Researcher: The target is a BRCT domain-containing protein from Blumeria, possibly just one domain of it: MSVYIDNDETDKLQADGWRLLMIGVKQEGDIEQNTAKAKKFVEQAGGRVARDVSAIKGFYALFPPNKPDADHVSLFCESAGDVLEFAEEDSVVHTQQ

The starting nanobody, numbered sequentially along its chain, is: QVQLQESGGGLVQPGGSLRLSCAASGLTSSIRLMGWFRQAPGKEREFVAMISRLGLRTDYADSVKGRFTISRDNGKNTVYLQMDSLKPEDTAVYYCAASRTWYLTARSPSQYDSWGQGTQVTVSS

Modelled complex:
């Protein structure tokens, strides 16, 4: 089930070690369909879809912390097929200064 | 930080083969893509090949398709470039590169944030 999460839940998940990604979808073809497919891949890789970002025609998503035998972010990126343009991990968050 | 060290370059005759290796160390869990670029004297650094972290995605410059094969060792942070049917125009310094950002198409040097020192490949009779 695709469920958007708000900024407060995003902050809580990041504090628990979840990784925030900014995801740009492929701009050629049907952008809405590419976005829907990308969000489905997020959930299939164990992630959670966060908010849309109109400036990049994409969205944020969060992925569980890596385990020795599980790289959720790489699995998402490489399994999303041809619908992603890029995926960039956002390393600047409200966790530390 | 990610450190990259190339090896395997050398002198080879046309039609010959070489295998380049690139060992990554440091914060290697952040790497999403690794690639090979090359630069001949007086030319810009050009894309050769790319492989994603899990190996599910690869890409090649048209000039090397069918002759070069990029691969990676699942048990190590090492990427290989098998270069077969080498030609004099393949002569260049070959650079390993890594990116923390995943891109669908990753052929630009500006998309890579870590670089090795390079290894010379010379194809000459």
């Amino acid at each position: 089930m695709s469920v958007y999460i708000d900024n407060d839940e995003t902050d809580k998940l990041q504090a628990d070690g979840w990784r925030l990604l900014m995801i740009g979808v492929k701009q050629e073809g049907d952008i809405e369909q590419n976005t829907a497919k990308a969000k489905k891949f997020v959930e299939q890789a164990g992630g959670r879809v966060a908010r849309d970002v109109s400036a990049i025609k994409g969205f944020y998503a969060l992925f569980p912390p890596n385990k020795p035998d599980a790289d959720h972010v790489s699995l998402f990126c490489e399994s999303a097929g041809d619908v992603l343009e890029f995926a960039e991990e956002d390393s600047v968050v409200h966790t530390q200064q | 930080q990610v450190q990259l060290q190339e090896s395997g370059g050398g002198l080879v005759q046309p039609g010959g083969s070489l295998r380049l290796s690139c060992a990554a160390s440091g914060l290697t869990s952040s790497i999403r893509l690794m690639g090979w670029f090359r630069q001949a004297p007086g030319k810009e650094r050009e894309f050769v090949a790319m492989i994603s972290r899990l190996g599910l995605r690869t890409d090649y410059a048209d000039s090397v398709k069918g002759r070069f094969t990029i691969s990676r060792d699942n048990g190590k942070n090492t990427v290989y470039l098998q270069m077969d049917s080498l030609k004099p125009e393949d002569t260049a310094v070959y650079y390993c590169a890594a990116s923390r950002t995943w891109y669908l198409t990753a052929r630009s040097p500006s998309q890579y944030d870590s670089w090795g020192q390079g290894t010379q490949v010379t194809v000459s009779s």

Modeller: All structures and binding effects here are computed predictions, not bench measurements.

Researcher: For the first trial, classify binder tyrosine 103 to leucine as affinity-enhancing, affinity-reducing or neutral.

Modeller: Affinity-reducing, by prediction. Tyr103 in CDR3 rests against the target's Phe86, whereas leucine only grazes Phe86 and Glu85. An aromatic ring probably reaches this strand better. The starting design remains the incumbent, our best so far.

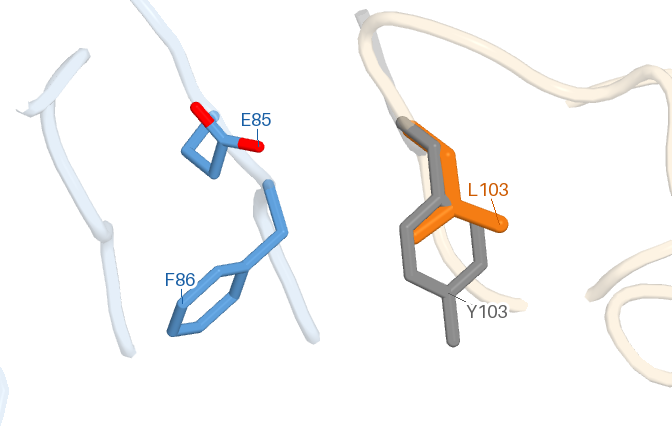
Binder tyrosine 103 to leucine near target Glu85 and Phe86, with the old side chain gray, the new one orange and target residues blue. The close-ups each come from a single predicted structure, whose polar contacts are dashed; only those that persist from model to model count as bonds in the text.

Researcher: Consider leucine 56 to proline with tyrosine 103 to asparagine. Do they raise, lower or preserve binding?

Modeller: They lower predicted binding sharply, leaving no reliable bound structure. Leu56 in CDR2 makes a backbone hydrogen bond to the target's Glu78. Proline has no backbone NH to donate, and asparagine lacks Tyr103's ring, so either could be responsible. Neither is kept.

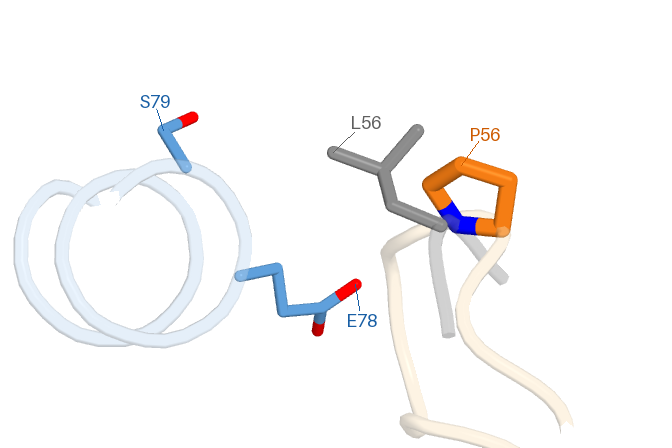
Binder leucine 56 to proline, overlaid on the earlier pose, with target Glu78 and Ser79.

Researcher: What is your verdict on leucine 54 to lysine: a help, a hindrance or neither?

Modeller: A large predicted hindrance, with no dependable placement of the nanobody. Leu54 in CDR2 lies against Ser74, Leu75 and Glu78 on a target helix. Its compact hydrocarbon may suit that surface better than a flexible, charged chain. The incumbent stands.

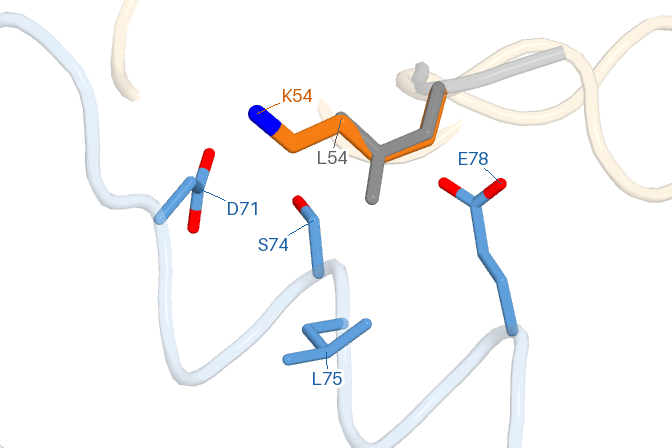
Binder leucine 54 to lysine, superimposed on the earlier pose, with target Asp71, Ser74, Leu75 and Glu78.

Researcher: Does leucine 54 to histidine sacrifice binding strength?

Modeller: Yes, a great deal of predicted strength is sacrificed, and the binding mode becomes uncertain. A flat, polar ring is presumably a poor substitute for leucine beside the target's Leu75, so leucine stays.

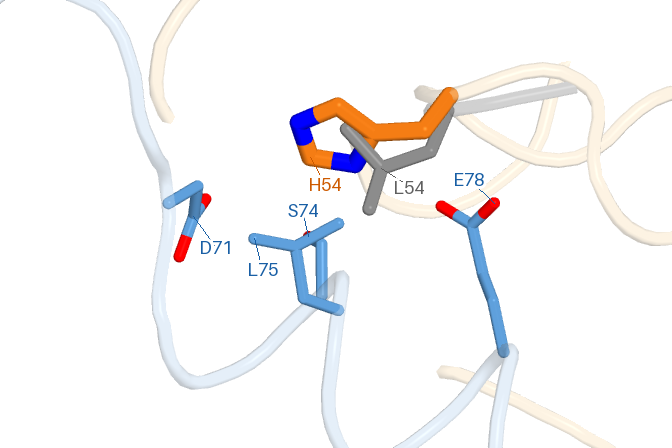
Binder leucine 54 to histidine, with target Asp71, Ser74, Leu75 and Glu78.

Researcher: How would you classify leucine 104 to aspartate?

Modeller: Strongly affinity-reducing in the model, which finds no convincing complex. Leu104 in CDR3 contacts the target's Lys26, Leu84 and Glu85, and pairs backbone to backbone with Glu85. Aspartate offers less nonpolar surface and is probably repelled by Glu85. It is dropped.

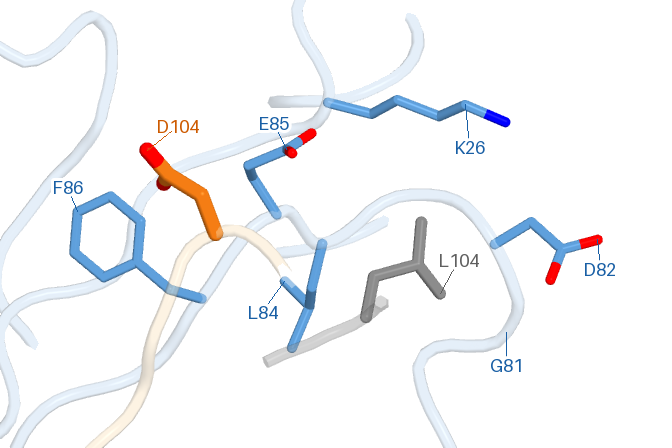
Binder leucine 104 to aspartate, laid over the earlier pose, with target Lys26, Gly81, Asp82, Leu84, Glu85 and Phe86.

Researcher: Consider serine 52 to phenylalanine. Does it raise, lower or preserve binding?

Modeller: It lowers predicted binding greatly, with no trustworthy pose. Ser52 hydrogen-bonds to the target's Glu78, as do the backbones of binder residues 53 through 56. Phenylalanine removes the hydroxyl and probably crowds this CDR2 cradle. Serine stays.

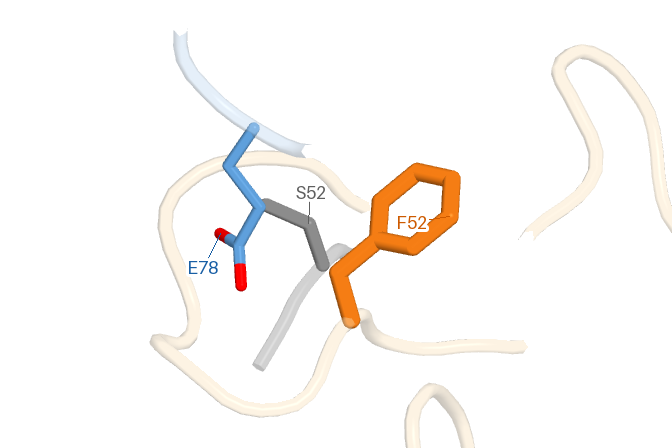
Binder serine 52 to phenylalanine, with target Glu78.

Researcher: Is leucine 54 to proline a help, a hindrance or neither?

Modeller: A severe hindrance in the prediction, which cannot settle on a bound arrangement. Proline lacks the NH for the backbone bond to the target's Glu78 and may also distort the loop. The incumbent is unchanged.

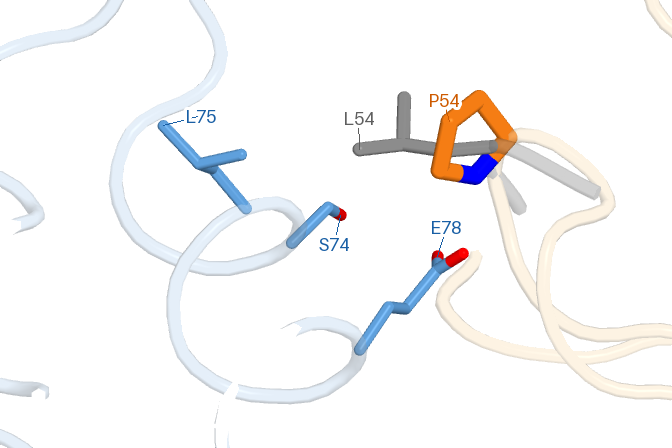
Binder leucine 54 to proline, placed on the earlier pose, with target Ser74, Leu75 and Glu78.

Researcher: Does arginine 32 to leucine sacrifice binding strength?

Modeller: No, predicted strength improves, making this the incumbent. Arg32 in CDR1 has a salt bridge to the target's Asp71 and a hydrogen bond to Ser74, but sits near the target's positive Arg19. Leucine keeps only the contact with Val73, and the binder's Tyr103 also loosens from Phe86. Relief from charge repulsion, plus a nonpolar partner for valine, plausibly outweighs those losses.

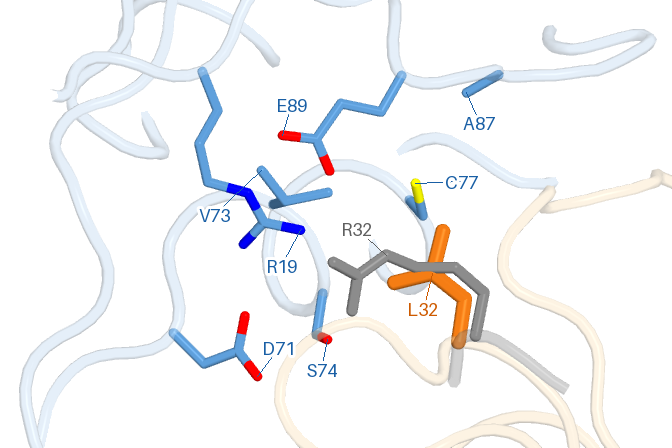
Binder arginine 32 to leucine, with target Arg19, Asp71, Val73, Ser74, Cys77, Ala87 and Glu89.

Researcher: Classify tryptophan 102 to isoleucine together with tyrosine 103 to lysine.

Modeller: Heavily affinity-reducing, as modelled, with no credible docking. Trp102 in CDR3 covers the target's Cys77, Gly81 and Leu84, and its backbone bonds to Ala87. Isoleucine may underfill that site, but two rings vanish at once, so this trial cannot separate their effects. Both edits are discarded.

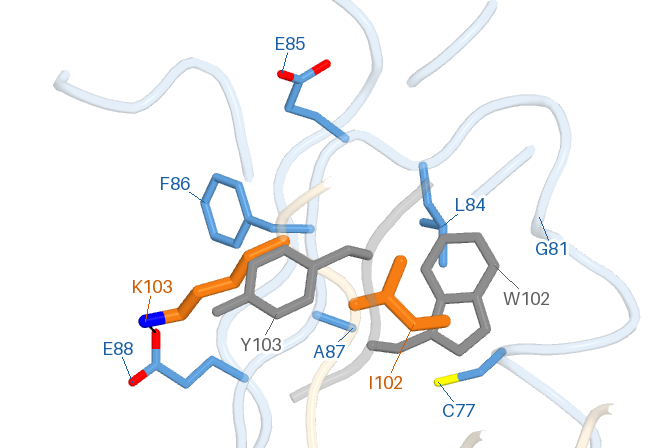
Binder tryptophan 102 to isoleucine and tyrosine 103 to lysine, with target Cys77, Gly81 and Leu84 through Glu88.

Researcher: Consider leucine 54 to lysine with threonine 101 to valine. Is binding raised, lowered or preserved?

Modeller: Lowered, by prediction, so the incumbent holds. In this background Lys54 does find a pose, keeping leucine's contacts with the target's Ser74 and Glu78 and adding Leu75. Val101 in CDR3 touches the target's Glu88 as threonine does. The contacts don't explain the decline.

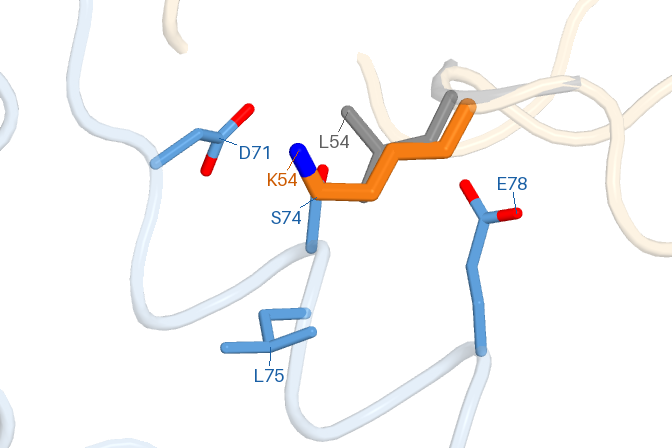
Binder leucine 54 to lysine, with target Asp71, Ser74, Leu75 and Glu78.

Researcher: Your verdict on serine 52 to threonine with leucine 56 to asparagine?

Modeller: A predicted hindrance, and neither is kept. Thr52 retains the hydrogen bond to the target's Glu78, and Asn56 adds another. However, the binder's Arg57 loses its hold on the target's Glu78 backbone, Gly81 and Asp82, including the salt bridge. That may cost more than the new bond supplies.

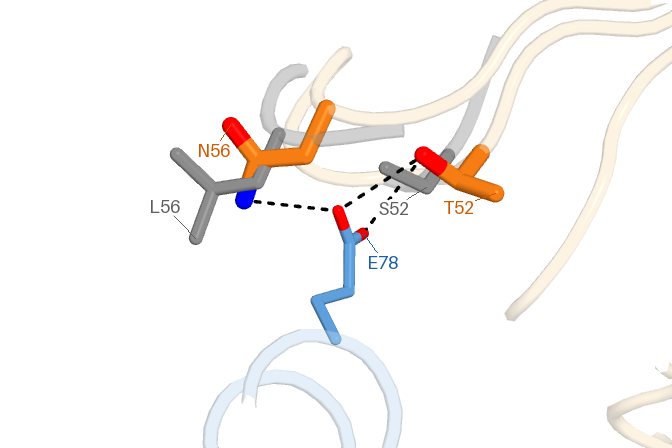
Binder leucine 56 to asparagine and serine 52 to threonine, with target Glu78.

Researcher: Do arginine 53 to lysine and tryptophan 102 to phenylalanine sacrifice binding strength?

Modeller: No, computed strength improves, and the pair joins the incumbent. Lys53 keeps the salt bridge to the target's Asp71 and the contacts with Ser74 and Glu78, while Phe102 keeps tryptophan's partners. The binder's Arg57 now leans on Glu78, and Tyr103 returns to Phe86. The smaller side chains may let both loops seat better, though neither edit can take sole credit.

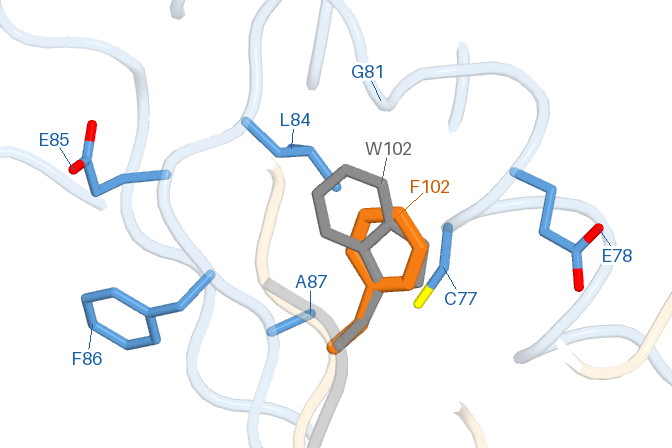
Binder tryptophan 102 to phenylalanine, with target Cys77, Glu78, Gly81 and Leu84 through Ala87.

Researcher: Is phenylalanine 102 to isoleucine affinity-enhancing, affinity-reducing or neutral?

Modeller: Markedly affinity-reducing in the prediction, and the pose becomes unreliable. With isoleucine now tested alone, the target's Cys77, Gly81 and Leu84 patch appears to need a broad ring, beyond mere hydrophobicity. Phe102 stays.

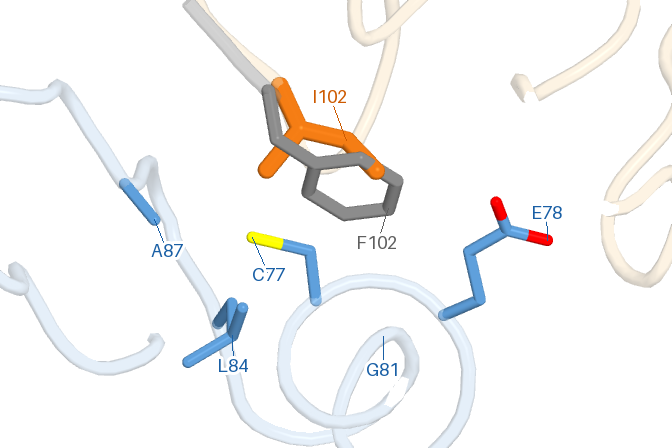
Binder phenylalanine 102 to isoleucine, with target Cys77, Glu78, Gly81, Leu84 and Ala87.

Researcher: Consider leucine 56 to isoleucine with phenylalanine 102 to tryptophan. What happens to binding?

Modeller: Predicted binding falls, so both are dropped. Each position keeps its partners, but the target's Glu78 loses its backbone bond from binder Gly55 and its side-on contact with binder Arg57. Isoleucine's branching near the backbone could disturb CDR2, though tryptophan may contribute too.

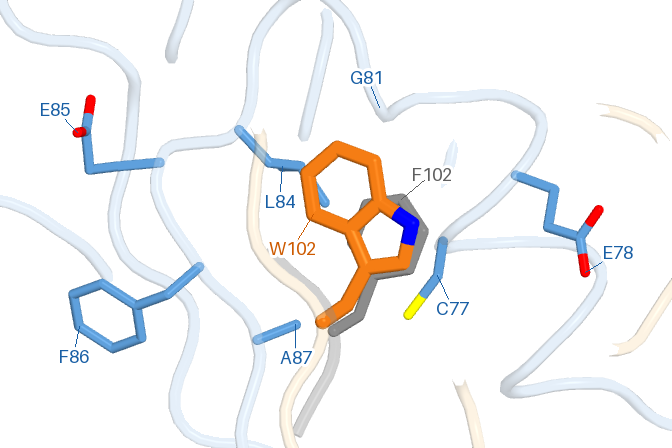
Binder phenylalanine 102 to tryptophan, with target Cys77, Glu78, Gly81 and Leu84 through Ala87.

Researcher: Is leucine 56 to arginine a help, a hindrance or neither?

Modeller: Neither, really, in the model. Arginine meets the target's Glu78 as leucine does, backbone bond included, and forms no salt bridge. That suggests the backbone does much of the work here. The incumbent keeps Leu56.

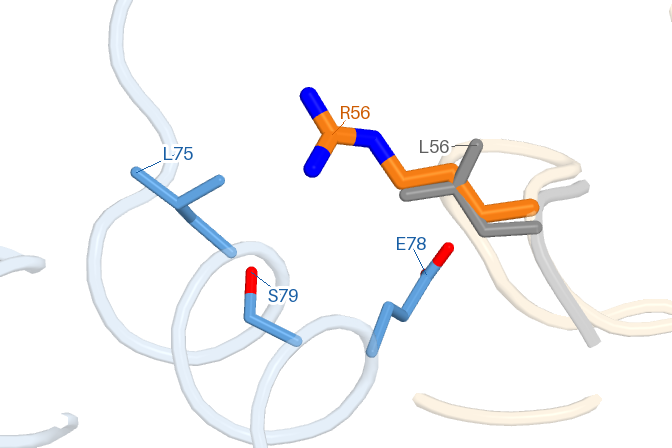
Binder leucine 56 to arginine, with target Leu75, Glu78 and Ser79.

Researcher: Does leucine 104 to arginine sacrifice binding strength?

Modeller: No, predicted strength improves, and this becomes the incumbent. Arginine retains the Lys26 contact and Glu85 backbone pairing on the target. It adds a salt bridge to Glu85, contacts with Asp82 and Leu84, and a hydrogen bond to Leu84's backbone. These apparently outweigh the like charge of Lys26 and the loss of binder Arg57's bond to the Glu78 backbone. Aspartate's opposite effect fits a preference for positive charge.

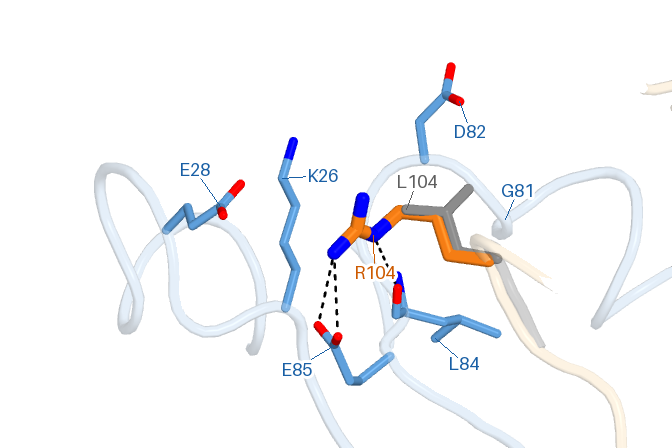
Binder leucine 104 to arginine, with target Lys26, Glu28, Gly81, Asp82, Leu84 and Glu85.

Researcher: Which design is best overall?

Modeller: The one carrying Leu32, Lys53, Phe102 and Arg104, predicted to bind far better than the start, with a confidently modelled interface: QVQLQESGGGLVQPGGSLRLSCAASGLTSSILLMGWFRQAPGKEREFVAMISKLGLRTDYADSVKGRFTISRDNGKNTVYLQMDSLKPEDTAVYYCAASRTFYRTARSPSQYDSWGQGTQVTVSS

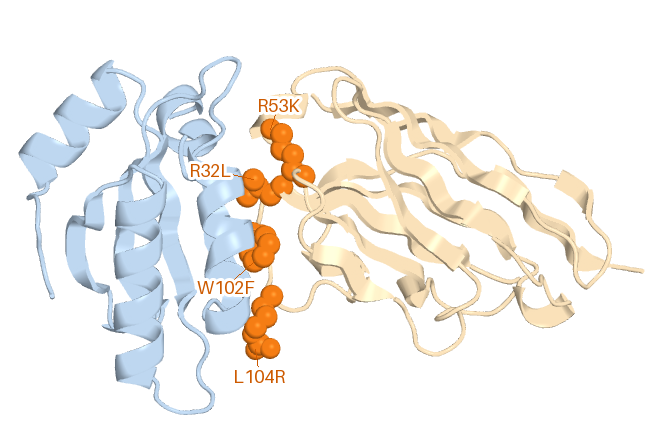
The whole final complex, with the target pale blue, the binder pale orange and side chains that differ from the start as orange spheres.

Researcher: What does this target want from a binder?

Modeller: The predictions favor a CDR2 that cradles the target's Glu78 with backbone hydrogen bonds, a small hydroxyl at binder position 52 and leucine at 54. Positive side chains at 53 and 57 meet the target's Asp71 and Asp82. In CDR3, they favor backbone pairing with the target's Glu85 and Ala87, an aromatic at 102 over the Cys77 patch, tyrosine at 103 against Phe86, and arginine at 104 for Glu85. In CDR1, nonpolar leucine at 32 suits the target's Val73.

They disfavor proline in the cradle, a bulky ring at 52, lysine or histidine at 54, isoleucine at 102, an acid at 104, and arginine at 32 beside the target's Arg19.